Student: What is the target, and how does the starting design sit on it?

Tutor: The target is the RNA-binding protein KhpA from Bacillota, possibly just one domain of it, and the binder is an antibody Fv.

Target: MLELIKFVVGTFADDPDAAEYEVTENGNAVTVKITLPESDMGKVIGRQGKIAKALRTIVRAGGLKENKKYNIEIAERGEKV

Starting design: VH: QVQLKESGPDLVQPSQTLSLTCTVSGFSMKYVGFHWVRQPPGKGLEWVGTLQYDGDTYYNSALKSRLSISRDTSKNQVFLKLSSLETEDTAMYYCTRALSYGLPGSPLGYWGQGTSVTVSS VL: DIQMTQTTSSLSASLGDRVTFSCRASQDIDDELNWYQQKPDGTVKLLIFYAYNLASGVPSRFSGSGSGTDYSLTIANLEQEDFATYFCQQSYDYVWTFGSGTKLEIK

Co-folded model of the target and the binder:
Amino acid sequence: MLELIKFVVGTFADDPDAAEYEVTENGNAVTVKITLPESDMGKVIGRQGKIAKALRTIVRAGGLKENKKYNIEIAERGEKV
Amino acid sequence: QVQLKESGPDLVQPSQTLSLTCTVSGFSMKYVGFHWVRQPPGKGLEWVGTLQYDGDTYYNSALKSRLSISRDTSKNQVFLKLSSLETEDTAMYYCTRALSYGLPGSPLGYWGQGTSVTVSS
Amino acid sequence: DIQMTQTTSSLSASLGDRVTFSCRASQDIDDELNWYQQKPDGTVKLLIFYAYNLASGVPSRFSGSGSGTDYSLTIANLEQEDFATYFCQQSYDYVWTFGSGTKLEIK
Repeated sequence: MLELIKFVVGTFADDPDAAEYEVTENGNAVTVKITLPESDMGKVIGRQGKIAKALRTIVRAGGLKENKKYNIEIAERGEKV
Repeated sequence: QVQLKESGPDLVQPSQTLSLTCTVSGFSMKYVGFHWVRQPPGKGLEWVGTLQYDGDTYYNSALKSRLSISRDTSKNQVFLKLSSLETEDTAMYYCTRALSYGLPGSPLGYWGQGTSVTVSS
Repeated sequence: DIQMTQTTSSLSASLGDRVTFSCRASQDIDDELNWYQQKPDGTVKLLIFYAYNLASGVPSRFSGSGSGTDYSLTIANLEQEDFATYFCQQSYDYVWTFGSGTKLEIK
């Protein structure tokens, strides 16, 4: 699933190499956090969030075949938590 | 660090308009949604409404005719306006931020401490 | 609007116990179910999102399960800080709704 996520993000981002991916796994639940530069946020999220929502739908469906429950999170580079 | 702080009047009269401000820091407002949640005394949490990053709003069905949520990105502020106040609008009001950037339906990831509002004559 | 039902208003338990909170949606919400903890001082935090994903900083003794219309939150090995009120909430629809909450009290 991570390679599929990278492929989709890289398709829409102007700077795919700047994207960062953090995988957190707890049992069958897997979250992939995608951190993007500001210039690629709108491109990967899409209008009304449609690209990001479609990506979430695809990874949730694909994860069931692996007996995994995938989720994505999107963050902007420079955010402090 | 992500911070949200609600402010506004603690006592307002029926029929007036409630105006609350949420001041945020530690993140960019550009690609993230915000929400307001309230809790009447002794009762549960009630979602008031959502302001998505692209400006779309969604409101609690019972409140939508009296409700406006907006923001001023240059001031790091999110606003709640609730008109035609009733005593039943007495509650603690919380400002929240979506957990994820961009995603519709992202849960209430970050919460302010809340501000108490009493609607009484 | 989608109704979220938490039929139990309060639970009593002892330190070290395992407790389970139940939440039911009036329709299938496709795992778009989130759990929140409210401490007695009124502070609220996200515990579990999308039914089973643990929020950052939440101890692993918390877990979520369920699907469709029926969801559960489980706390294993209760600690003092866990005595609080727990709310479920659906994010499936454009209009969001909370359950009425279940208060966990020390026995």

Numbering runs sequentially along each chain. Antibody residues carry a VH or VL label, and unlabelled residues belong to the target. All structures and binding outcomes here come from computation, not experiment.

CDR-H3 lies across the target's helices and a strand, with VH Tyr101 against Met41 and Ile74 to Glu76, and VH Leu103 against Ala52 and Ile72. VH Tyr31 and VH Tyr53 cover Ile45, while the start of VH meets the tail at Glu79 and Lys80. Acidic CDR-L1 faces Arg56 and Arg60, and CDR-L2 rests on the strands.

Student: What does VL Asp30Lys do?

Tutor: Computed binding is about unchanged, so the starting design remains the current lead. This CDR-L1 aspartate forms a salt bridge and a backbone hydrogen bond with Arg60, whereas lysine only grazes it. Reversing the charge costs so little that the pairing seems dispensable.

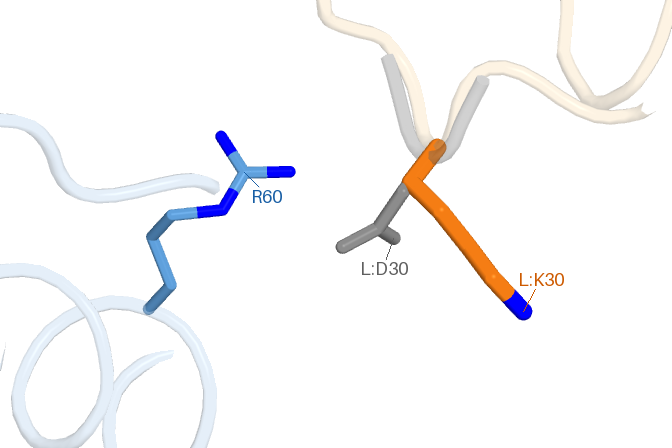
VL Asp30Lys beside Arg60, with the old side chain gray, the new one orange and target residues blue. In every panel, a dashed line is a polar contact in that particular model; the text goes by what most predictions agree on, which may be fewer bonds.

Student: And VL Asn53Ser, in CDR-L2?

Tutor: Computed binding goes up sharply, and this mutant becomes the current lead. Asparagine hydrogen-bonds to Thr31, while serine only brushes Thr31 and Asn71. Nearby, VL Phe49 gains packing on Glu73, and VL Asp31 switches its salt bridge from Arg60 to Lys69. Perhaps the smaller side chain lets VL settle better against the strands.

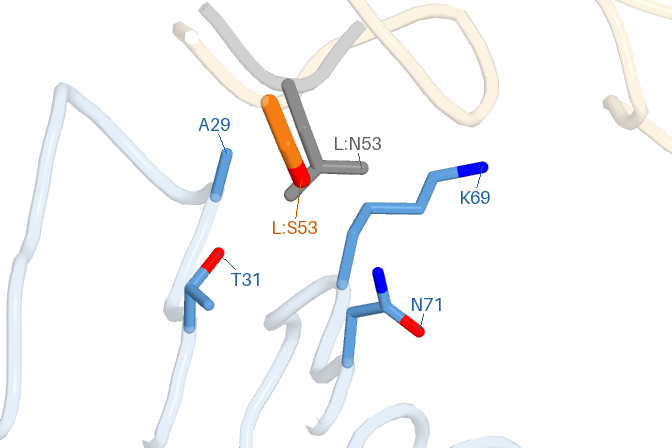
VL Asn53Ser with target residues Ala29, Thr31, Lys69 and Asn71.

Student: What about VH Tyr101Leu, in CDR-H3?

Tutor: It comes out far behind in the prediction. Leucine keeps the backbone hydrogen bond with Ile74 and still touches Met41, Ile74, Ala75 and Glu76. However, it loses both the packing and the hydrogen bond that tyrosine makes with Glu79. The site appears to suit a long side chain with a polar tip that can reach the tail.

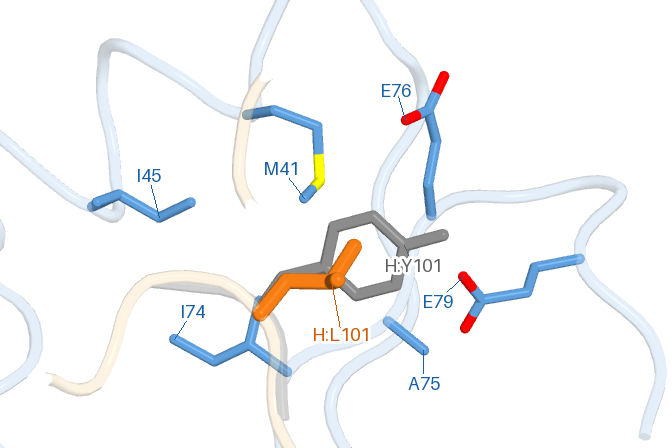
VH Tyr101Leu among target residues Met41, Ile45, Ile74, Ala75, Glu76 and Glu79.

Student: Glu79 is acidic. How does VH Phe27Lys fare beside it?

Tutor: It is predicted to be highly damaging. The CDR-H1 phenylalanine packs against Glu79, but lysine makes no salt bridge in its place and merely skims Gly78. The ring probably offers the tail a firm surface, and may also support its own loop.

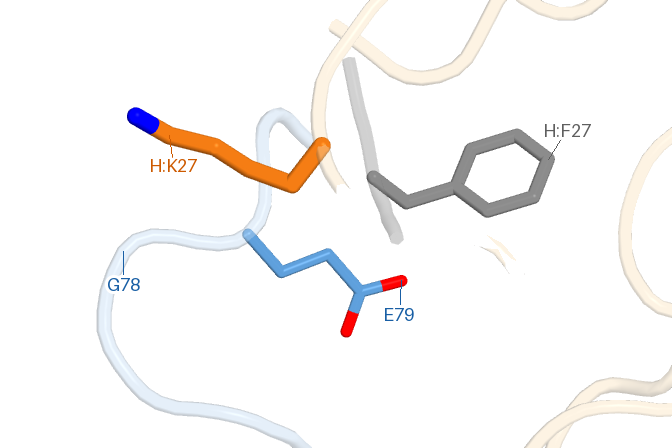
VH Phe27Lys near target residues Gly78 and Glu79.

Student: What happens with VL Tyr50Phe?

Tutor: Computed binding goes down. Either ring at this CDR-L2 position lies against Arg56 and Asn71. Elsewhere, VH Ser100 loses its packing on Glu73, and VL Asp31 regains its bridge to Arg60. The hydroxyl may suit these polar surroundings, but the contacts don't clearly explain the drop.

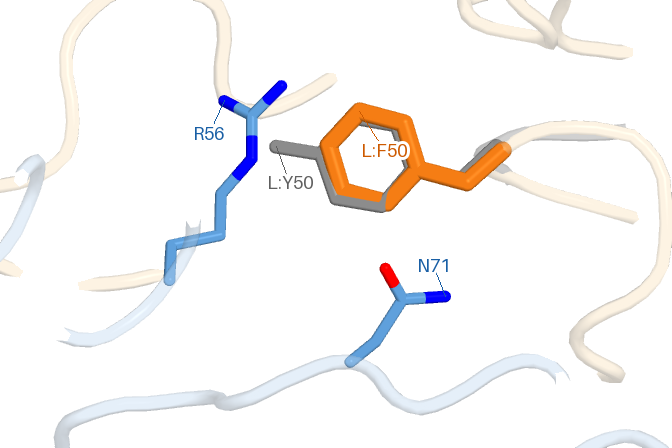
VL Tyr50Phe with target residues Arg56 and Asn71.

Student: And VL Tyr50Phe together with VL Leu54Ser?

Tutor: The pair is inferior by the score. Serine makes a hydrogen bond to Asn26, which leucine hardly reaches, but the phenylalanine now keeps Asn71 and loses Arg56. VL Tyr50Phe also trails on its own, so the new bond evidently doesn't rescue it.

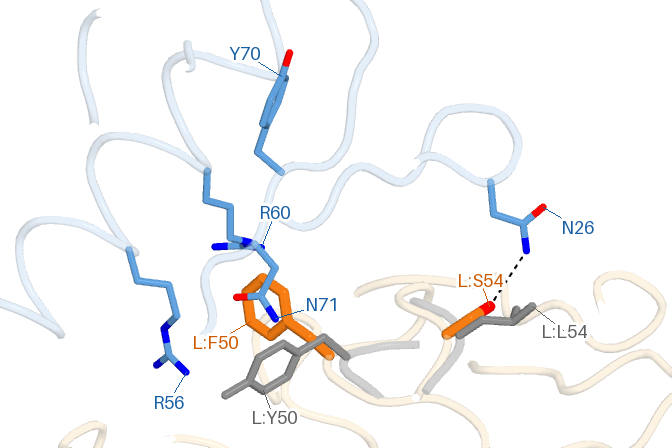
VL Tyr50Phe and VL Leu54Ser with target residues Asn26, Arg56, Arg60, Tyr70 and Asn71.

Student: How about VL Tyr52Asp with VL Leu54Thr?

Tutor: Computed binding goes down steeply. Aspartate replaces the tyrosine's packing on Lys69 with a salt bridge, and threonine, like leucine, scarcely meets Asn26. VL Asp30 loses its bridge to Arg60, and VL Phe49 leaves Glu73. Neither mutation can be blamed individually, but a new charge pair clearly doesn't guarantee a predicted gain.

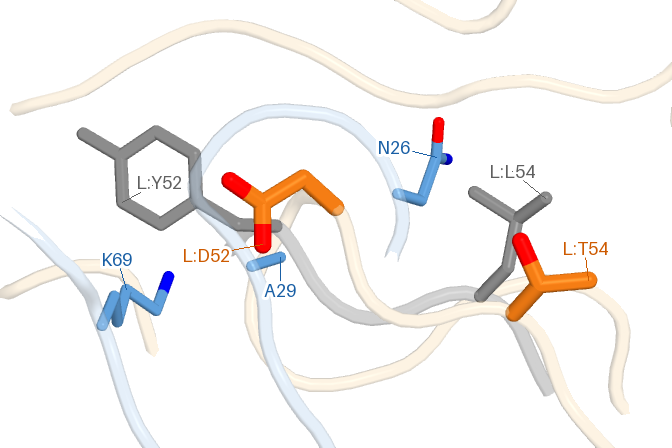
VL Tyr52Asp and VL Leu54Thr with target residues Asn26, Ala29 and Lys69.

Student: Back in CDR-H3, what does VH Pro104Tyr do?

Tutor: It is far inferior by the score. In the current lead, proline rests on the helical residue Lys53. Tyrosine gives that up for a glancing contact with Gln48. Proline also restricts the backbone, so replacing it may loosen the loop that carries VH Tyr101 and VH Leu103.

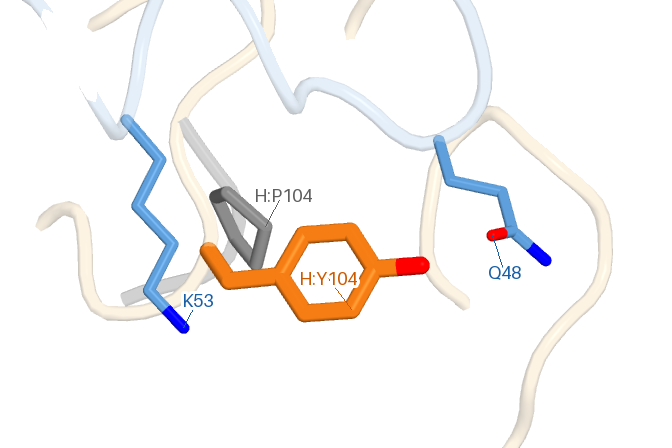
VH Pro104Tyr near target residues Gln48 and Lys53.

Student: What about VH Gly26Met, in CDR-H1?

Tutor: It is predicted to be tolerated, with no real gain, and is not carried forward. The backbone hydrogen bond with Lys80 survives, and methionine adds packing on that lysine, while VL Phe49 loses touch with Glu73. A bond between backbones can persist with different side chains, which may explain the tolerance.

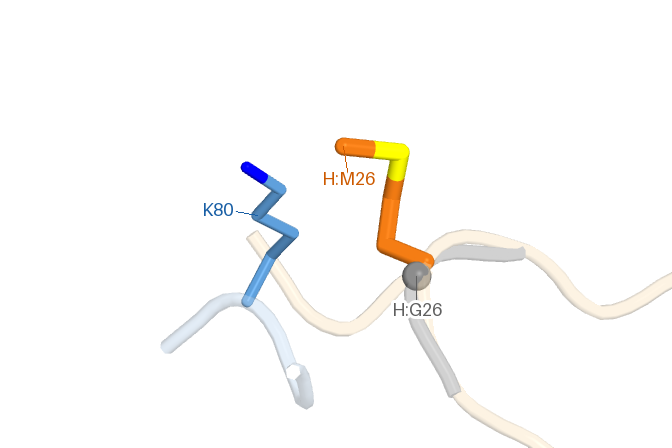
VH Gly26Met beside target residue Lys80.

Student: And VH Gly102Glu, in CDR-H3?

Tutor: That mutant comes out far behind in the prediction. Glycine sits lightly against Ile45 and Gly49. Glutamate presses on Ile45, while VH Tyr53 loses its packing there and VH Tyr101 loses its hydrogen bond to Glu79. New hydrogen bonds elsewhere don't compensate. A charged side chain likely crowds its neighbours on this nonpolar patch.

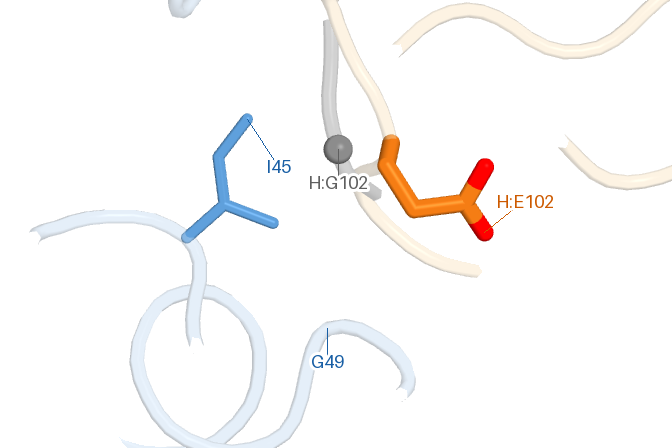
VH Gly102Glu with target residues Ile45 and Gly49.

Student: What comes of VL Asp31Trp, in CDR-L1?

Tutor: Computed binding stays about level, and the current lead stands. The salt bridge to Lys69 gives way to tryptophan packing on Arg60, Leu64 and Lys69. Arginine and lysine have hydrocarbon stems that a ring can lie against, so one kind of contact plausibly substitutes for the other.

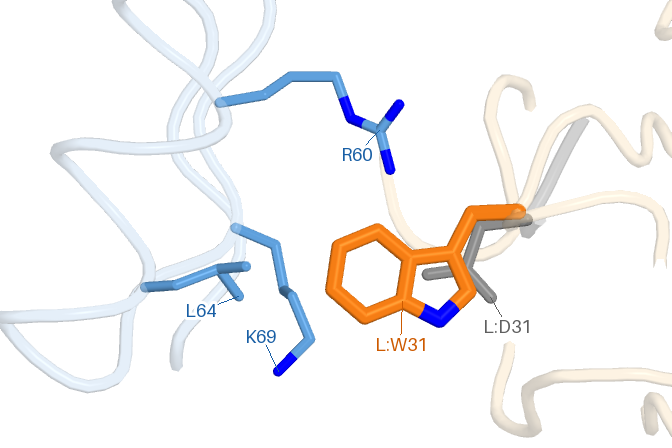
VL Asp31Trp among target residues Arg60, Leu64 and Lys69.

Student: How does VH Leu103Phe do?

Tutor: It is predicted to be severely damaging. In the current lead, leucine nestles between Ala52, Lys53 and Arg56 on the helix and Ile72 on the strand. Phenylalanine keeps the helix contacts but loses Ile72, and VL contacts with Arg60 and Glu73 slip too. The flat, larger ring seems a poor fit for this hollow.

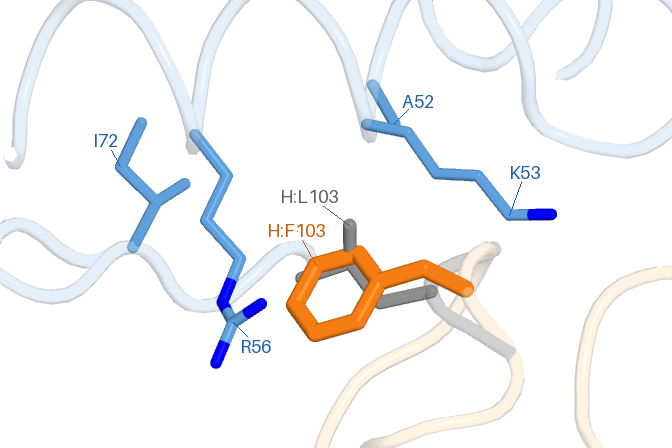
VH Leu103Phe with target residues Ala52, Lys53, Arg56 and Ile72.

Student: And VH Leu103Ile, which keeps the size?

Tutor: Computed binding goes down, though less than with phenylalanine. Isoleucine holds Ile72 but loses Ala52, Lys53 and Arg56. It branches closer to the backbone than leucine, so shape appears to matter: of these side chains, only leucine spans both helix and strand.

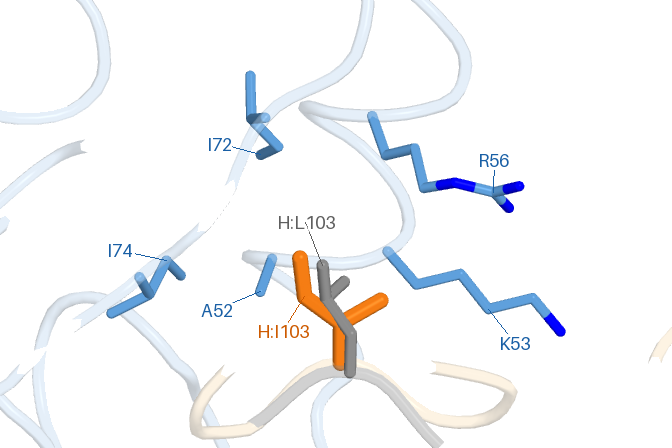
VH Leu103Ile with target residues Ala52, Lys53, Arg56, Ile72 and Ile74.

Student: What about VH Tyr53Phe, in CDR-H2?

Tutor: It is superior by the score and becomes the current lead, retaining VL Asn53Ser. Tyrosine packs on Ile45 and hydrogen-bonds to the backbone of Gly46 and Gly49. Phenylalanine gives up those bonds but lies against Ile45, Gln48 and Gly49. Without the hydroxyl, the ring may sit more snugly on this glycine-rich loop.

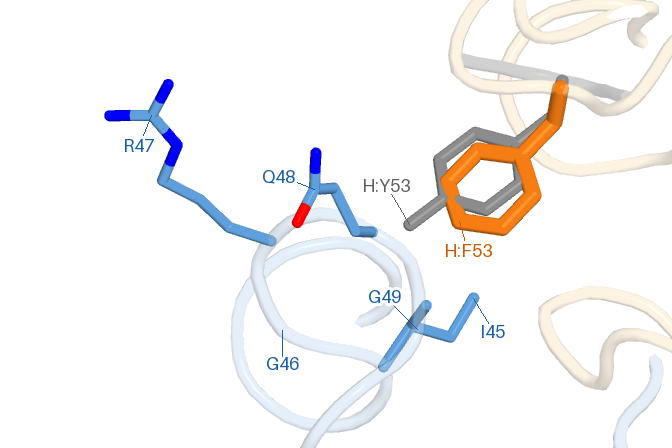
VH Tyr53Phe with target residues Ile45, Gly46, Arg47, Gln48 and Gly49.

Student: What does VH Asp54Arg do with VH Tyr101Gln?

Tutor: Together they come out behind in the prediction. The CDR-H2 arginine touches Gln48 as aspartate does. Glutamine preserves the hydrogen bonds with Ile74 and Glu79, but its packing shrinks to Met41, and VH Phe53 comes off Ile45. Losing the ring's broad surface is a plausible cause, although the arginine could contribute.

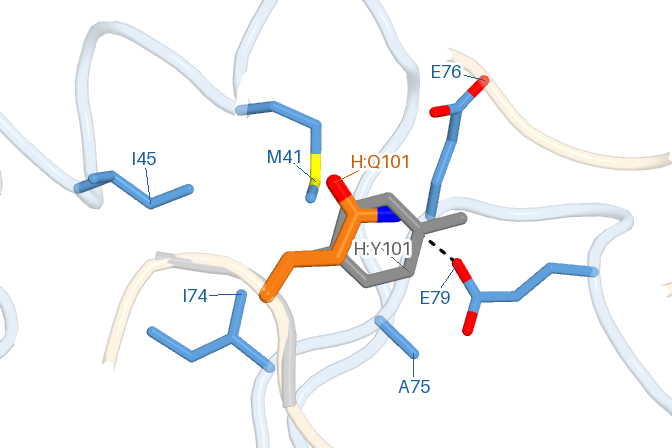
VH Tyr101Gln among target residues Met41, Ile45, Ile74, Ala75, Glu76 and Glu79.

Student: And VH Ser28Gly with VH Leu99Lys?

Tutor: The combination is predicted to be advantageous, and both mutations join the current lead. In CDR-H1, glycine and serine alike make only faint contact with Glu76. In CDR-H3, lysine keeps leucine's packing on Glu73 and adds a salt bridge, as its long stem and charged tip allow. VL Leu54 also gains a backbone hydrogen bond to Asn26. The salt bridge is an appealing explanation, but neither mutation appears alone, so the credit stays with the pair.

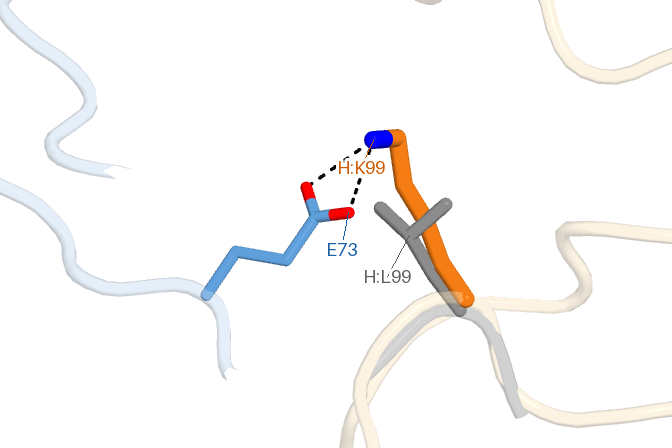
VH Leu99Lys beside target residue Glu73.

Student: What happens with VL Tyr52Ala?

Tutor: It is predicted to be neutral, so the current lead keeps its tyrosine. That residue packs on Lys69 and hydrogen-bonds to it, whereas alanine just skirts Asn26 and Ala29. VL Tyr50 picks up contacts with Arg60 and Lys69, which may compensate. The earlier drop with VL Tyr52Asp and VL Leu54Thr therefore need not reflect loss of the ring.

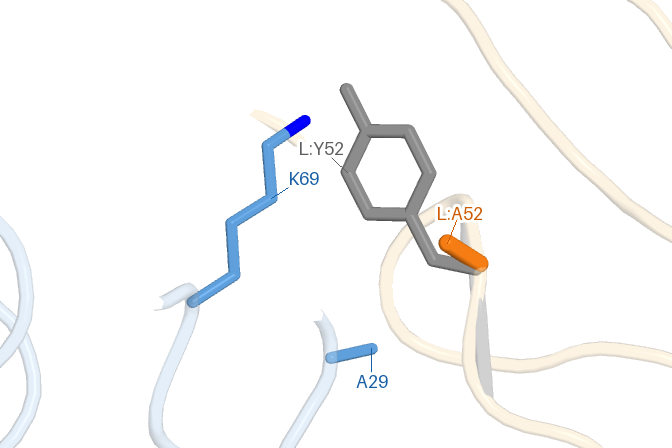
VL Tyr52Ala near target residues Ala29 and Lys69.

Student: Which design is best overall?

Tutor: The one carrying VH Ser28Gly, VH Tyr53Phe, VH Leu99Lys and VL Asn53Ser. It comes out far ahead of the start in the prediction, with a confidently modelled interface in which VL Ser53 hydrogen-bonds to Thr31.

Final design: VH: QVQLKESGPDLVQPSQTLSLTCTVSGFGMKYVGFHWVRQPPGKGLEWVGTLQFDGDTYYNSALKSRLSISRDTSKNQVFLKLSSLETEDTAMYYCTRAKSYGLPGSPLGYWGQGTSVTVSS VL: DIQMTQTTSSLSASLGDRVTFSCRASQDIDDELNWYQQKPDGTVKLLIFYAYSLASGVPSRFSGSGSGTDYSLTIANLEQEDFATYFCQQSYDYVWTFGSGTKLEIK

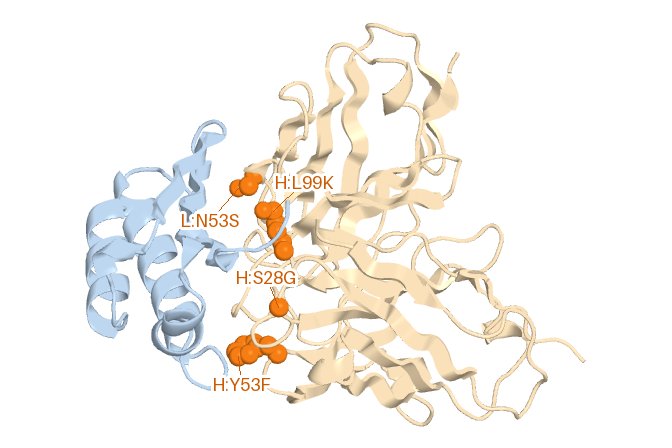
The whole final complex, with the target pale blue, the binder pale orange and side chains that differ from the start as orange spheres.

Student: So what does this target want from a binder?

Tutor: The predictions favor a closely fitted CDR-H3. VH Tyr101 supplies a ring and a polar tip reaching from Met41 to Glu79, VH Gly102 leaves room at Ile45, VH Leu103 spans helix and strand, and VH Pro104 rests on Lys53. Around that core, they favor VH Phe27 against Glu79, VH Phe53 on the glycine-rich loop, VL Tyr50 with its hydroxyl, and the small VL Ser53 by the strands. VH Lys99 facing Glu73 is favored in company with VH Gly28.

VH position 26 and VL positions 30, 31 and 52 each accept a very different side chain with little computed change. The predictions argue against adding bulk or charge at VH Gly102, reshaping VH Leu103 or VH Pro104, and giving up the rings of VH Phe27 or VH Tyr101. They also warn against choosing a mutation simply because it adds a hydrogen bond or salt bridge, since fit appears to matter at least as much.